Q: Which surface of the target does the binder cover?

A: The target is a bacterial gamma-butyrobetaine hydroxylase-like N-terminal domain-containing protein. The binder, a nanobody, lays its CDR3 loop along a strand near the target's N-terminus and across the neighbouring, largely hydrophobic surface. All structures and outcomes here are computed, with no measurements behind them.

Q: These are the sequences, numbered consecutively rather than by an antibody scheme.

Target: MSPQKLEIENSDTLKITWNDNSVDKIKLVDLRKNCPCAICSSQEPGSDEMIVRRYIDSQVQVASISPVGQYAINIIWKDGHNTGIYEYDYLKELAGKFKVN

Starting nanobody: QVQLQESGGGLVQPGGSLRLSCAASGLTSSTNALGWFRQAPGKEREFVAMIDWDDGNTDYADSVKGRFTISRDNGKNTVYLQMDSLKPEDTAVYYCAAGPFWIRGIGNERSFDSWGQGTQVTVSS

The predicted pose of the binder on its target:
Amino acid sequence: MSPQKLEIENSDTLKITWNDNSVDKIKLVDLRKNCPCAICSSQEPGSDEMIVRRYIDSQVQVASISPVGQYAINIIWKDGHNTGIYEYDYLKELAGKFKVN
Amino acid sequence: QVQLQESGGGLVQPGGSLRLSCAASGLTSSTNALGWFRQAPGKEREFVAMIDWDDGNTDYADSVKGRFTISRDNGKNTVYLQMDSLKPEDTAVYYCAAGPFWIRGIGNERSFDSWGQGTQVTVSS
Repeated sequence: MSPQKLEIENSDTLKITWNDNSVDKIKLVDLRKNCPCAICSSQEPGSDEMIVRRYIDSQVQVASISPVGQYAINIIWKDGHNTGIYEYDYLKELAGKFKVN
Repeated sequence: QVQLQESGGGLVQPGGSLRLSCAASGLTSSTNALGWFRQAPGKEREFVAMIDWDDGNTDYADSVKGRFTISRDNGKNTVYLQMDSLKPEDTAVYYCAAGPFWIRGIGNERSFDSWGQGTQVTVSS
């Protein structure tokens, strides 16, 4: 399963059309919150700790998207964060988890 | 390997027309976007146009809308850029590019992973 088309909708949503013509949509903020890089993935909530994560616009706006092999994309954010490699299976997982109702 | 060869560049007067061709070889089922970029001297390479290789949908940079037309010849694996009403600011090296997915709304060269060597277009009186 690989993407054939990527689009930014409403300045806040990544729309993915897969090669079987199915469509997934993922909010950019959910992609940023779930960035799989070592730095982002090391953030685990404490049991009683209240952590308020504030995102400014440049942290959740996409500057570019690059293919990585035939299995992933690298998302480069406008704040310069560029270490997230989102495998296609992971994008499918996120789309299922964060479905907009 | 995807290989891209541009042709059709040249010198043309303002208001003139030119048609660029890009011959592609080695296209695979994972190649879903072909497009054109350009780079003027001293400037960064910029997006011009792209076409969805499956359904033929197109996208254009604002600076060329209404003057340039991207098209394809499926039988020859060839992409064209018809350039009408040319202006001196259109002077650049024009590059053909291919990538694994079509990207709308981002317009960034990093989504393309195969590139031609470029063809010069000069618009001058």

The nanobody is our initial working design. Would Phe101→Met + Ile106→Glu bind better or worse?

A: Neither; predicted binding is about the same. Binder Phe101 nestles among target Pro3, Gln4, Leu6, Ile65, Pro67 and Ile73, whereas Met keeps only Pro3 and Leu6. Binder Ile106 rests against target Ile8, Val62 and Ile65, while Glu merely grazes Ser64 and Ile65. New contacts, from binder Asp52 to target Lys5 and binder Trp102 to target Glu7, may compensate. The working design stands.

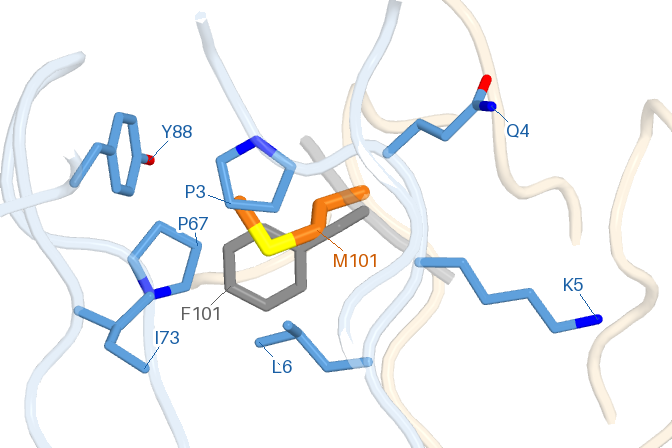
Phe101→Met near target Pro3, Leu6 and Pro67, with the old side chain gray, the new one orange and target residues blue. In every panel, a dashed line is a polar contact in that particular model; some don't hold up in repeat predictions, and the text doesn't count them.

Q: How would you categorise Phe101→Gln?

A: Strongly affinity-reducing, by prediction. The binder no longer settles into a reliable position. Gln resembles Met in length, but its polar amide probably suits the greasy hollow around target Leu6 and Ile73 poorly.

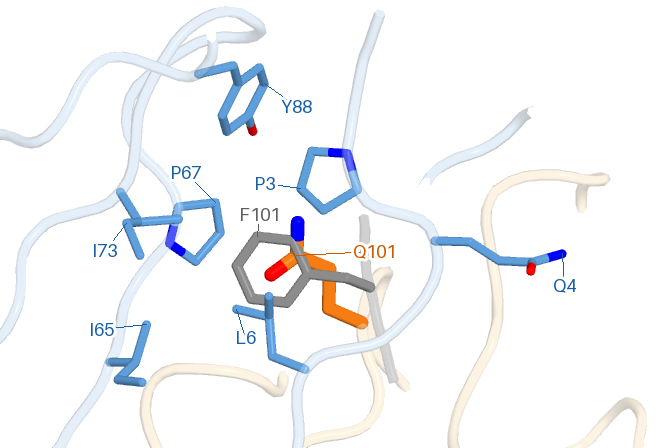
Phe101→Gln beside target Leu6, Ile65 and Ile73.

Q: Does Ile106→Phe damage binding?

A: It doesn't; predicted binding is stable. The ring keeps target Ile8 and Val62 but loses Ile65. Binder Ser111 gains a hydrogen bond to that residue's backbone, while binder Arg104 loses its backbone bond to target Ile8. The apparent trade leaves the working design unchanged.

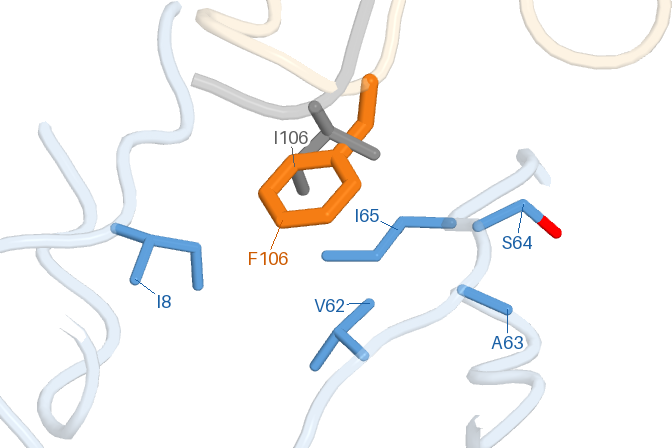
Ile106→Phe beside target Ile8, Val62 and Ile65.

Q: Ser111→Tyr would impair recognition of the target. True?

A: True, and severely, according to the prediction. Binder Ser111 only brushes target Ile65 and Pro67, yet with Tyr no dependable complex emerges. There may be too little room for a ring.

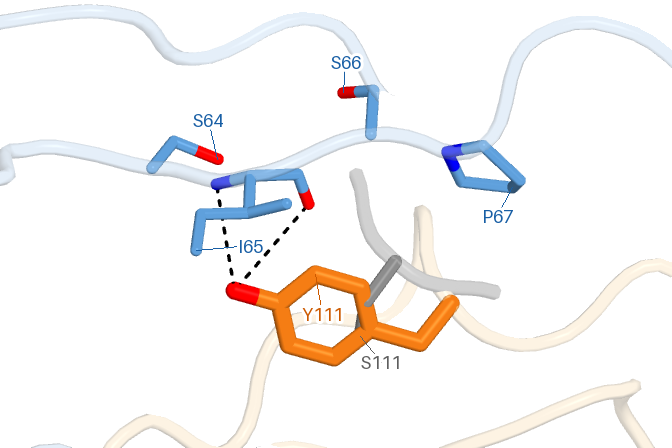
Ser111→Tyr near target Ile65, Ser66 and Pro67.

Q: Is binding preserved, improved or reduced following Phe101→Pro?

A: Greatly reduced in the model, with the binder's placement uncertain. Pro cannot reach as far as Phe, and it may distort the backbone where neighbouring Trp102 hydrogen-bonds to the target strand.

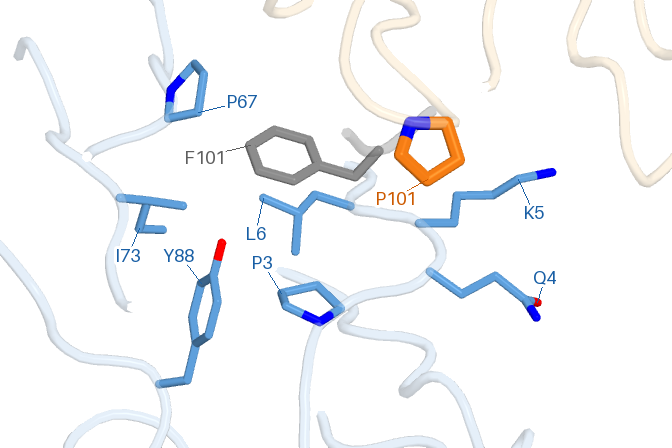
Phe101→Pro among target Pro3, Leu6 and Ile73.

Q: Would Pro100→Ser + Trp102→Asp bind better or worse?

A: Far worse, the prediction says, with no trustworthy binding arrangement. Originally, binder Pro100 leans on target Pro67, while Trp102 covers target Lys5 and forms backbone hydrogen bonds with Gln4 and Leu6. Lost loop rigidity, lost nonpolar surface or both could be responsible.

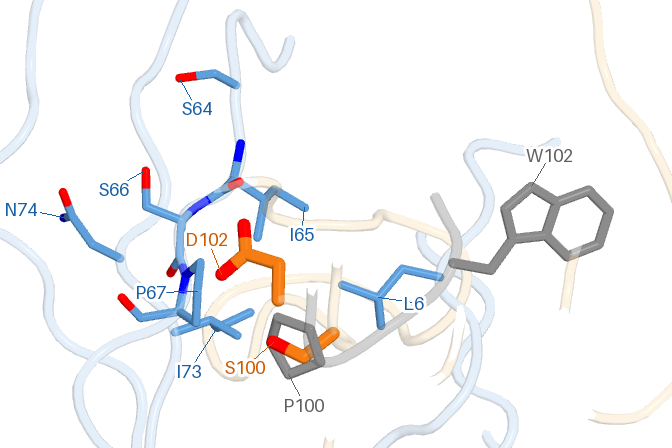
Pro100→Ser + Trp102→Asp laid onto the earlier design's pose, near target Leu6, Ile65 and Pro67.

Q: Which category fits Phe101→Ser?

A: Sharply affinity-reducing, as computed, and the complex is poorly defined. Small, polar Ser would presumably leave the hydrophobic hollow empty.

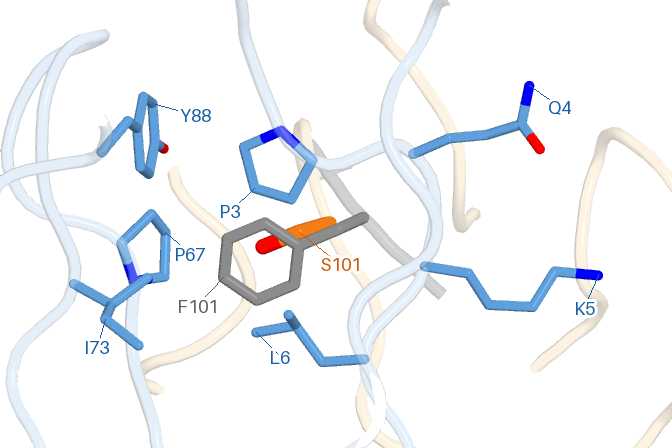
Phe101→Ser facing target Pro3, Leu6 and Ile73.

Q: Does Phe101→Tyr harm binding?

A: It does; predicted binding suffers, though less than with Gln, Pro or Ser. The pose is again unreliable. The ring survives, but its added hydroxyl may be hard to accommodate near target Ile73.

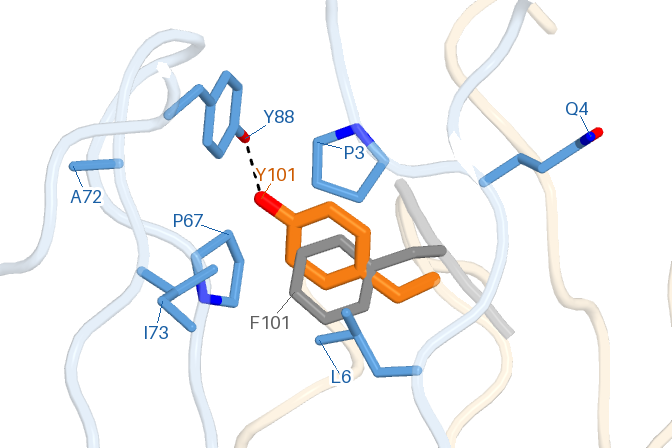
Phe101→Tyr near target Pro67, Ile73 and Tyr88.

Q: Is it true that Arg110→Ile would impair recognition?

A: Yes, recognition is predicted to weaken, and the binder's position becomes doubtful. Binder Arg110 lies against target Ser64, a polar spot that may suit a long, flexible side chain better than a branched hydrophobic one. That modest contact doesn't fully explain the loss.

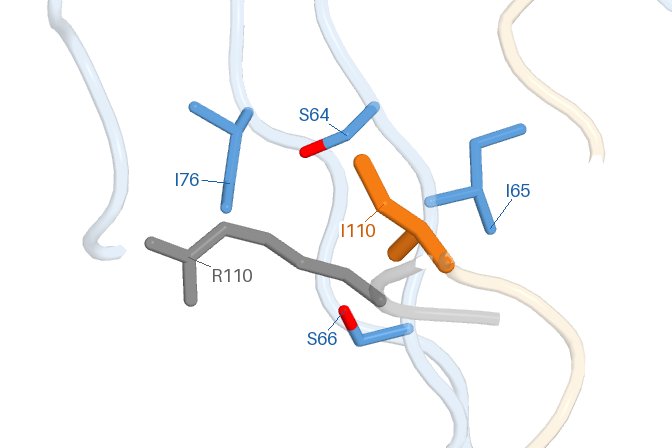
Arg110→Ile near target Ser64, Ser66 and Ile76.

Q: What becomes of binding after Phe101→Leu + Ser111→Arg?

A: It is heavily reduced in the prediction, with no convincing pose. Leu may underfill the hollow, and Arg may crowd target Ile65 and Pro67. Neither mutation appears alone, so the blame cannot be assigned.

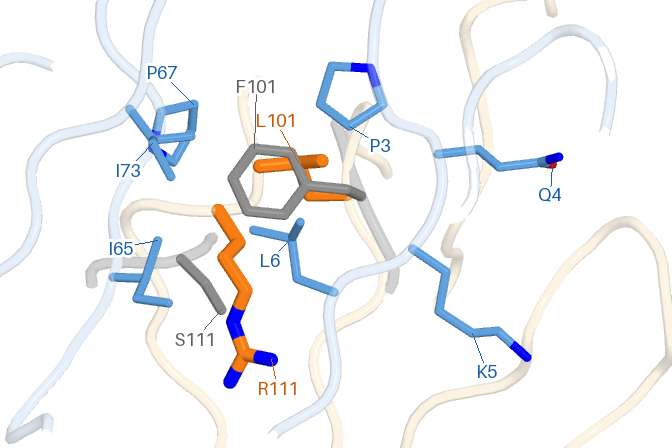
Phe101→Leu + Ser111→Arg near target Leu6, Ile65 and Pro67.

Q: Would Ile103→Leu + Ile106→Val bind better or worse?

A: Better, by prediction, and this becomes the working design. Binder Leu103 keeps target Leu6 and also reaches Ile65. Val106 retains target Ile8, Val62 and Ile65, adding a backbone hydrogen bond to Ile65. Binder Arg110 and Ser111 gain hydrogen bonds to target Asn74 and the Ile65 backbone, respectively, although binder Phe101 loses Ile65 and Arg104 its bond to Ile8. Together, the mutations seem to reseat the loop more favorably.

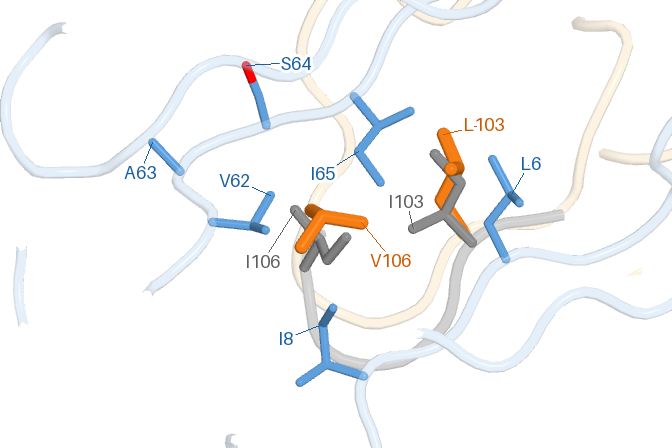
Ile103→Leu + Ile106→Val against target Leu6, Ile8, Val62 and Ile65.

Q: How would you classify Asn32→Glu?

A: Affinity-neutral in the model, so it isn't kept. This CDR1 position touches target Gln4 with either side chain, suggesting little preference for charge. Binder Arg110 loses its bond to target Asn74 at no evident cost.

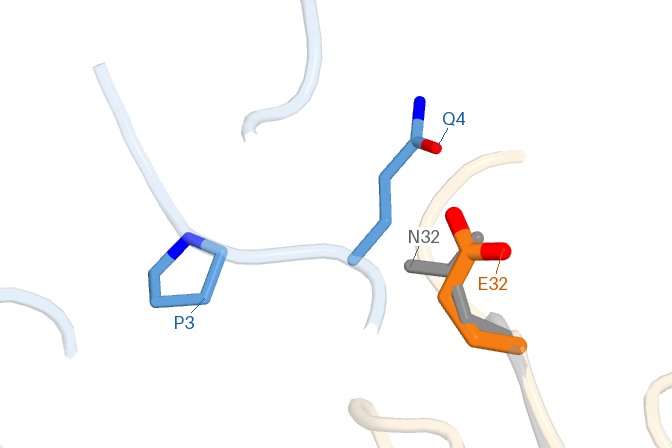
Asn32→Glu beside target Pro3 and Gln4.

Q: Does Trp102→Phe damage binding?

A: It doesn't; predicted binding improves, and Phe102 joins the working design. It preserves the backbone bonds to target Gln4 and Leu6 and still covers Lys5, giving up Trp's contact with Glu7. The smaller ring may fit more comfortably, but the contacts don't explain the gain.

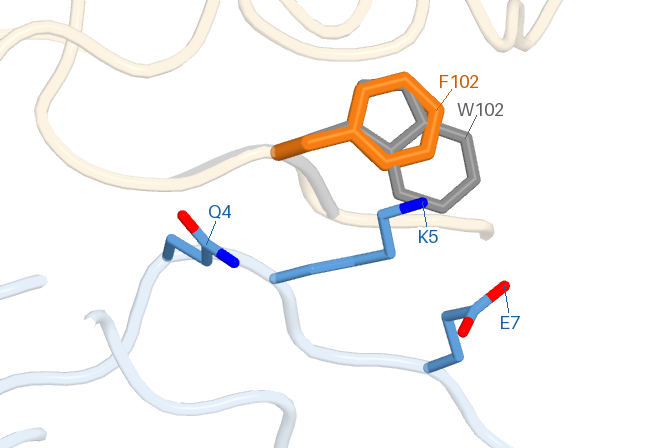
Trp102→Phe beside target Gln4, Lys5 and Glu7.

Q: Arg104→Leu would impair recognition. True?

A: True; predicted recognition declines, so Arg stays. Leu keeps the backbone bond to target Leu6 and still touches Glu7, but cannot form Arg's salt bridge with that acid. The missing charge pair is the likely cause.

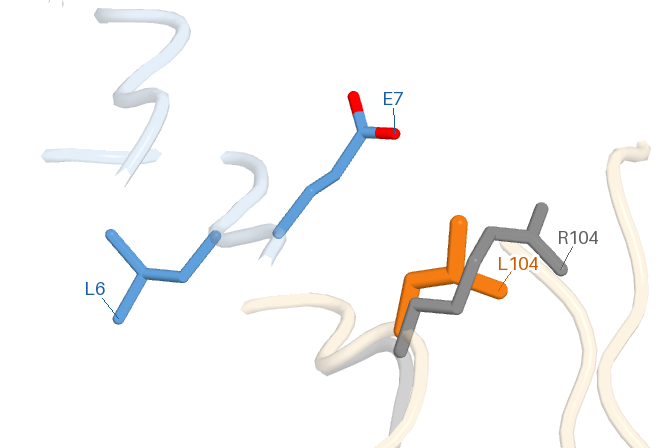
Arg104→Leu beside target Leu6 and Glu7.

Q: Is binding preserved, improved or reduced with Asp52→Glu + Val106→Phe?

A: Much reduced, as modelled. In CDR2, Glu52 maintains the salt bridge to target Lys5, but binder Asp55 loses its own. Phe106 keeps target Ile8 and Val62 while surrendering both the contact and the backbone bond with Ile65. Phe was tolerated here earlier, so the cause could be Glu52, the reseated loop's fit, or both.

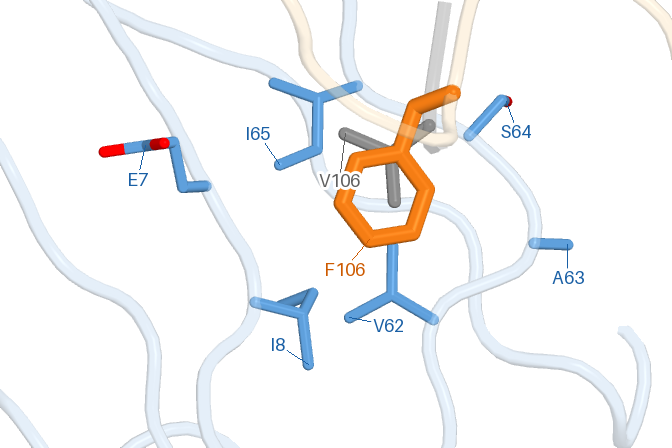
Val106→Phe near target Ile8, Val62 and Ile65.

Q: Would Ser111→Phe bind better or worse?

A: Far worse, computationally, with no settled pose. Binder Ser111 now hydrogen-bonds to the backbone of target Ile65, which a Phe side chain cannot do. Since Tyr also fares badly despite its hydroxyl, bulk is a plausible common cause.

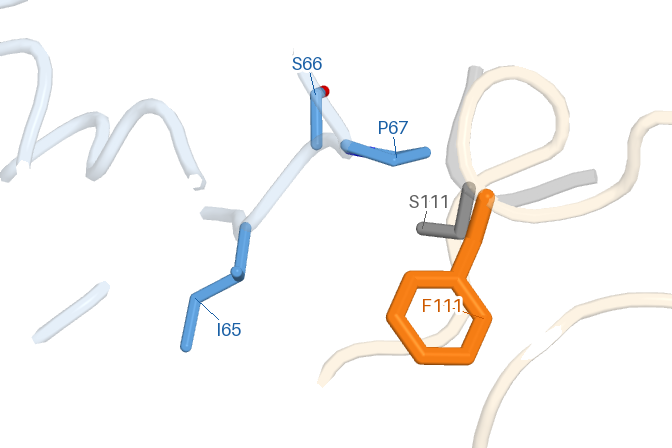
Ser111→Phe near target Ile65, Ser66 and Pro67.

Q: Which category does Gly107→Asn fall into?

A: Strongly affinity-enhancing, by prediction, and it enters the working design. Binder Gly107 has no consistent contact, and Asn only skims target Ala63, Ser64 and Ile65. Elsewhere, binder Phe101 regains target Ile65, Arg104 recovers its backbone bond to Ile8, and Ser111 pairs backbone to backbone with Ile65. Binder Val106 lets go of Ile65, and Arg104 sits less snugly against target Glu7. Replacing flexible Gly may help mainly by shaping the loop.

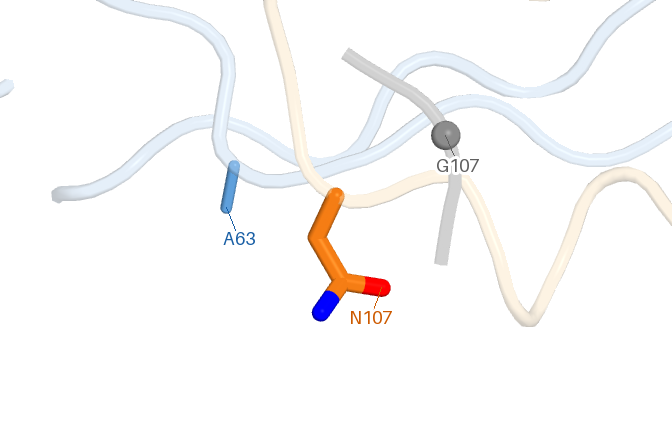
Gly107→Asn near target Ala63, with the old binder laid onto the new pose.

Q: Which design is best overall?

A: The one carrying Trp102→Phe + Ile103→Leu + Ile106→Val + Gly107→Asn. It is predicted to bind far better than the starting nanobody, with a confidently modelled interface.

Final nanobody: QVQLQESGGGLVQPGGSLRLSCAASGLTSSTNALGWFRQAPGKEREFVAMIDWDDGNTDYADSVKGRFTISRDNGKNTVYLQMDSLKPEDTAVYYCAAGPFFLRGVNNERSFDSWGQGTQVTVSS

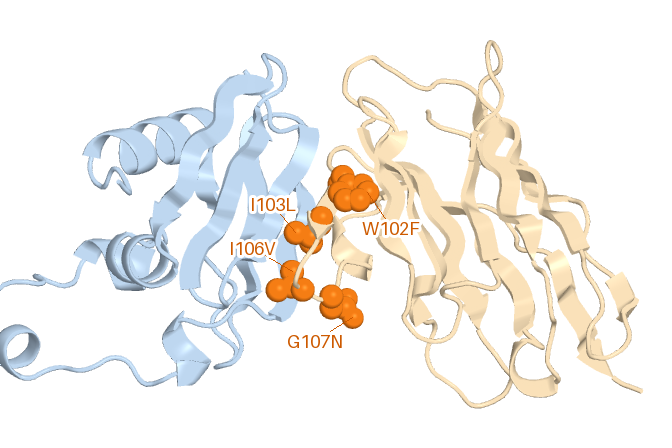
The final complex, with the target pale blue, the binder pale orange and side chains differing from the start as orange spheres.

Q: What does this target want from a binder?

A: The predictions favor a CDR3 whose backbone pairs with target Gln4, Leu6 and Ile8 through binder positions 102 and 104, and with target Ile65 through position 111. Binder Phe101 fills the hydrophobic hollow, Phe102 covers target Lys5, and the aliphatic pair Leu103 and Val106 spans target Leu6, Ile8, Val62 and Ile65, with Asn preferred over Gly at binder position 107.

They also favor complementary charges: binder Arg104 opposite target Glu7, and binder Asp52 and Asp55 opposite target Lys5. Binder Arg110 is worth keeping, while position 32 accepts Asn or Glu.

On the binder, they argue against polar residues or Pro at 101, where only Met, in a paired change, is a tolerated substitute. They also disfavor bulky rings at 111 and trading Arg104 or Arg110 for an aliphatic side chain.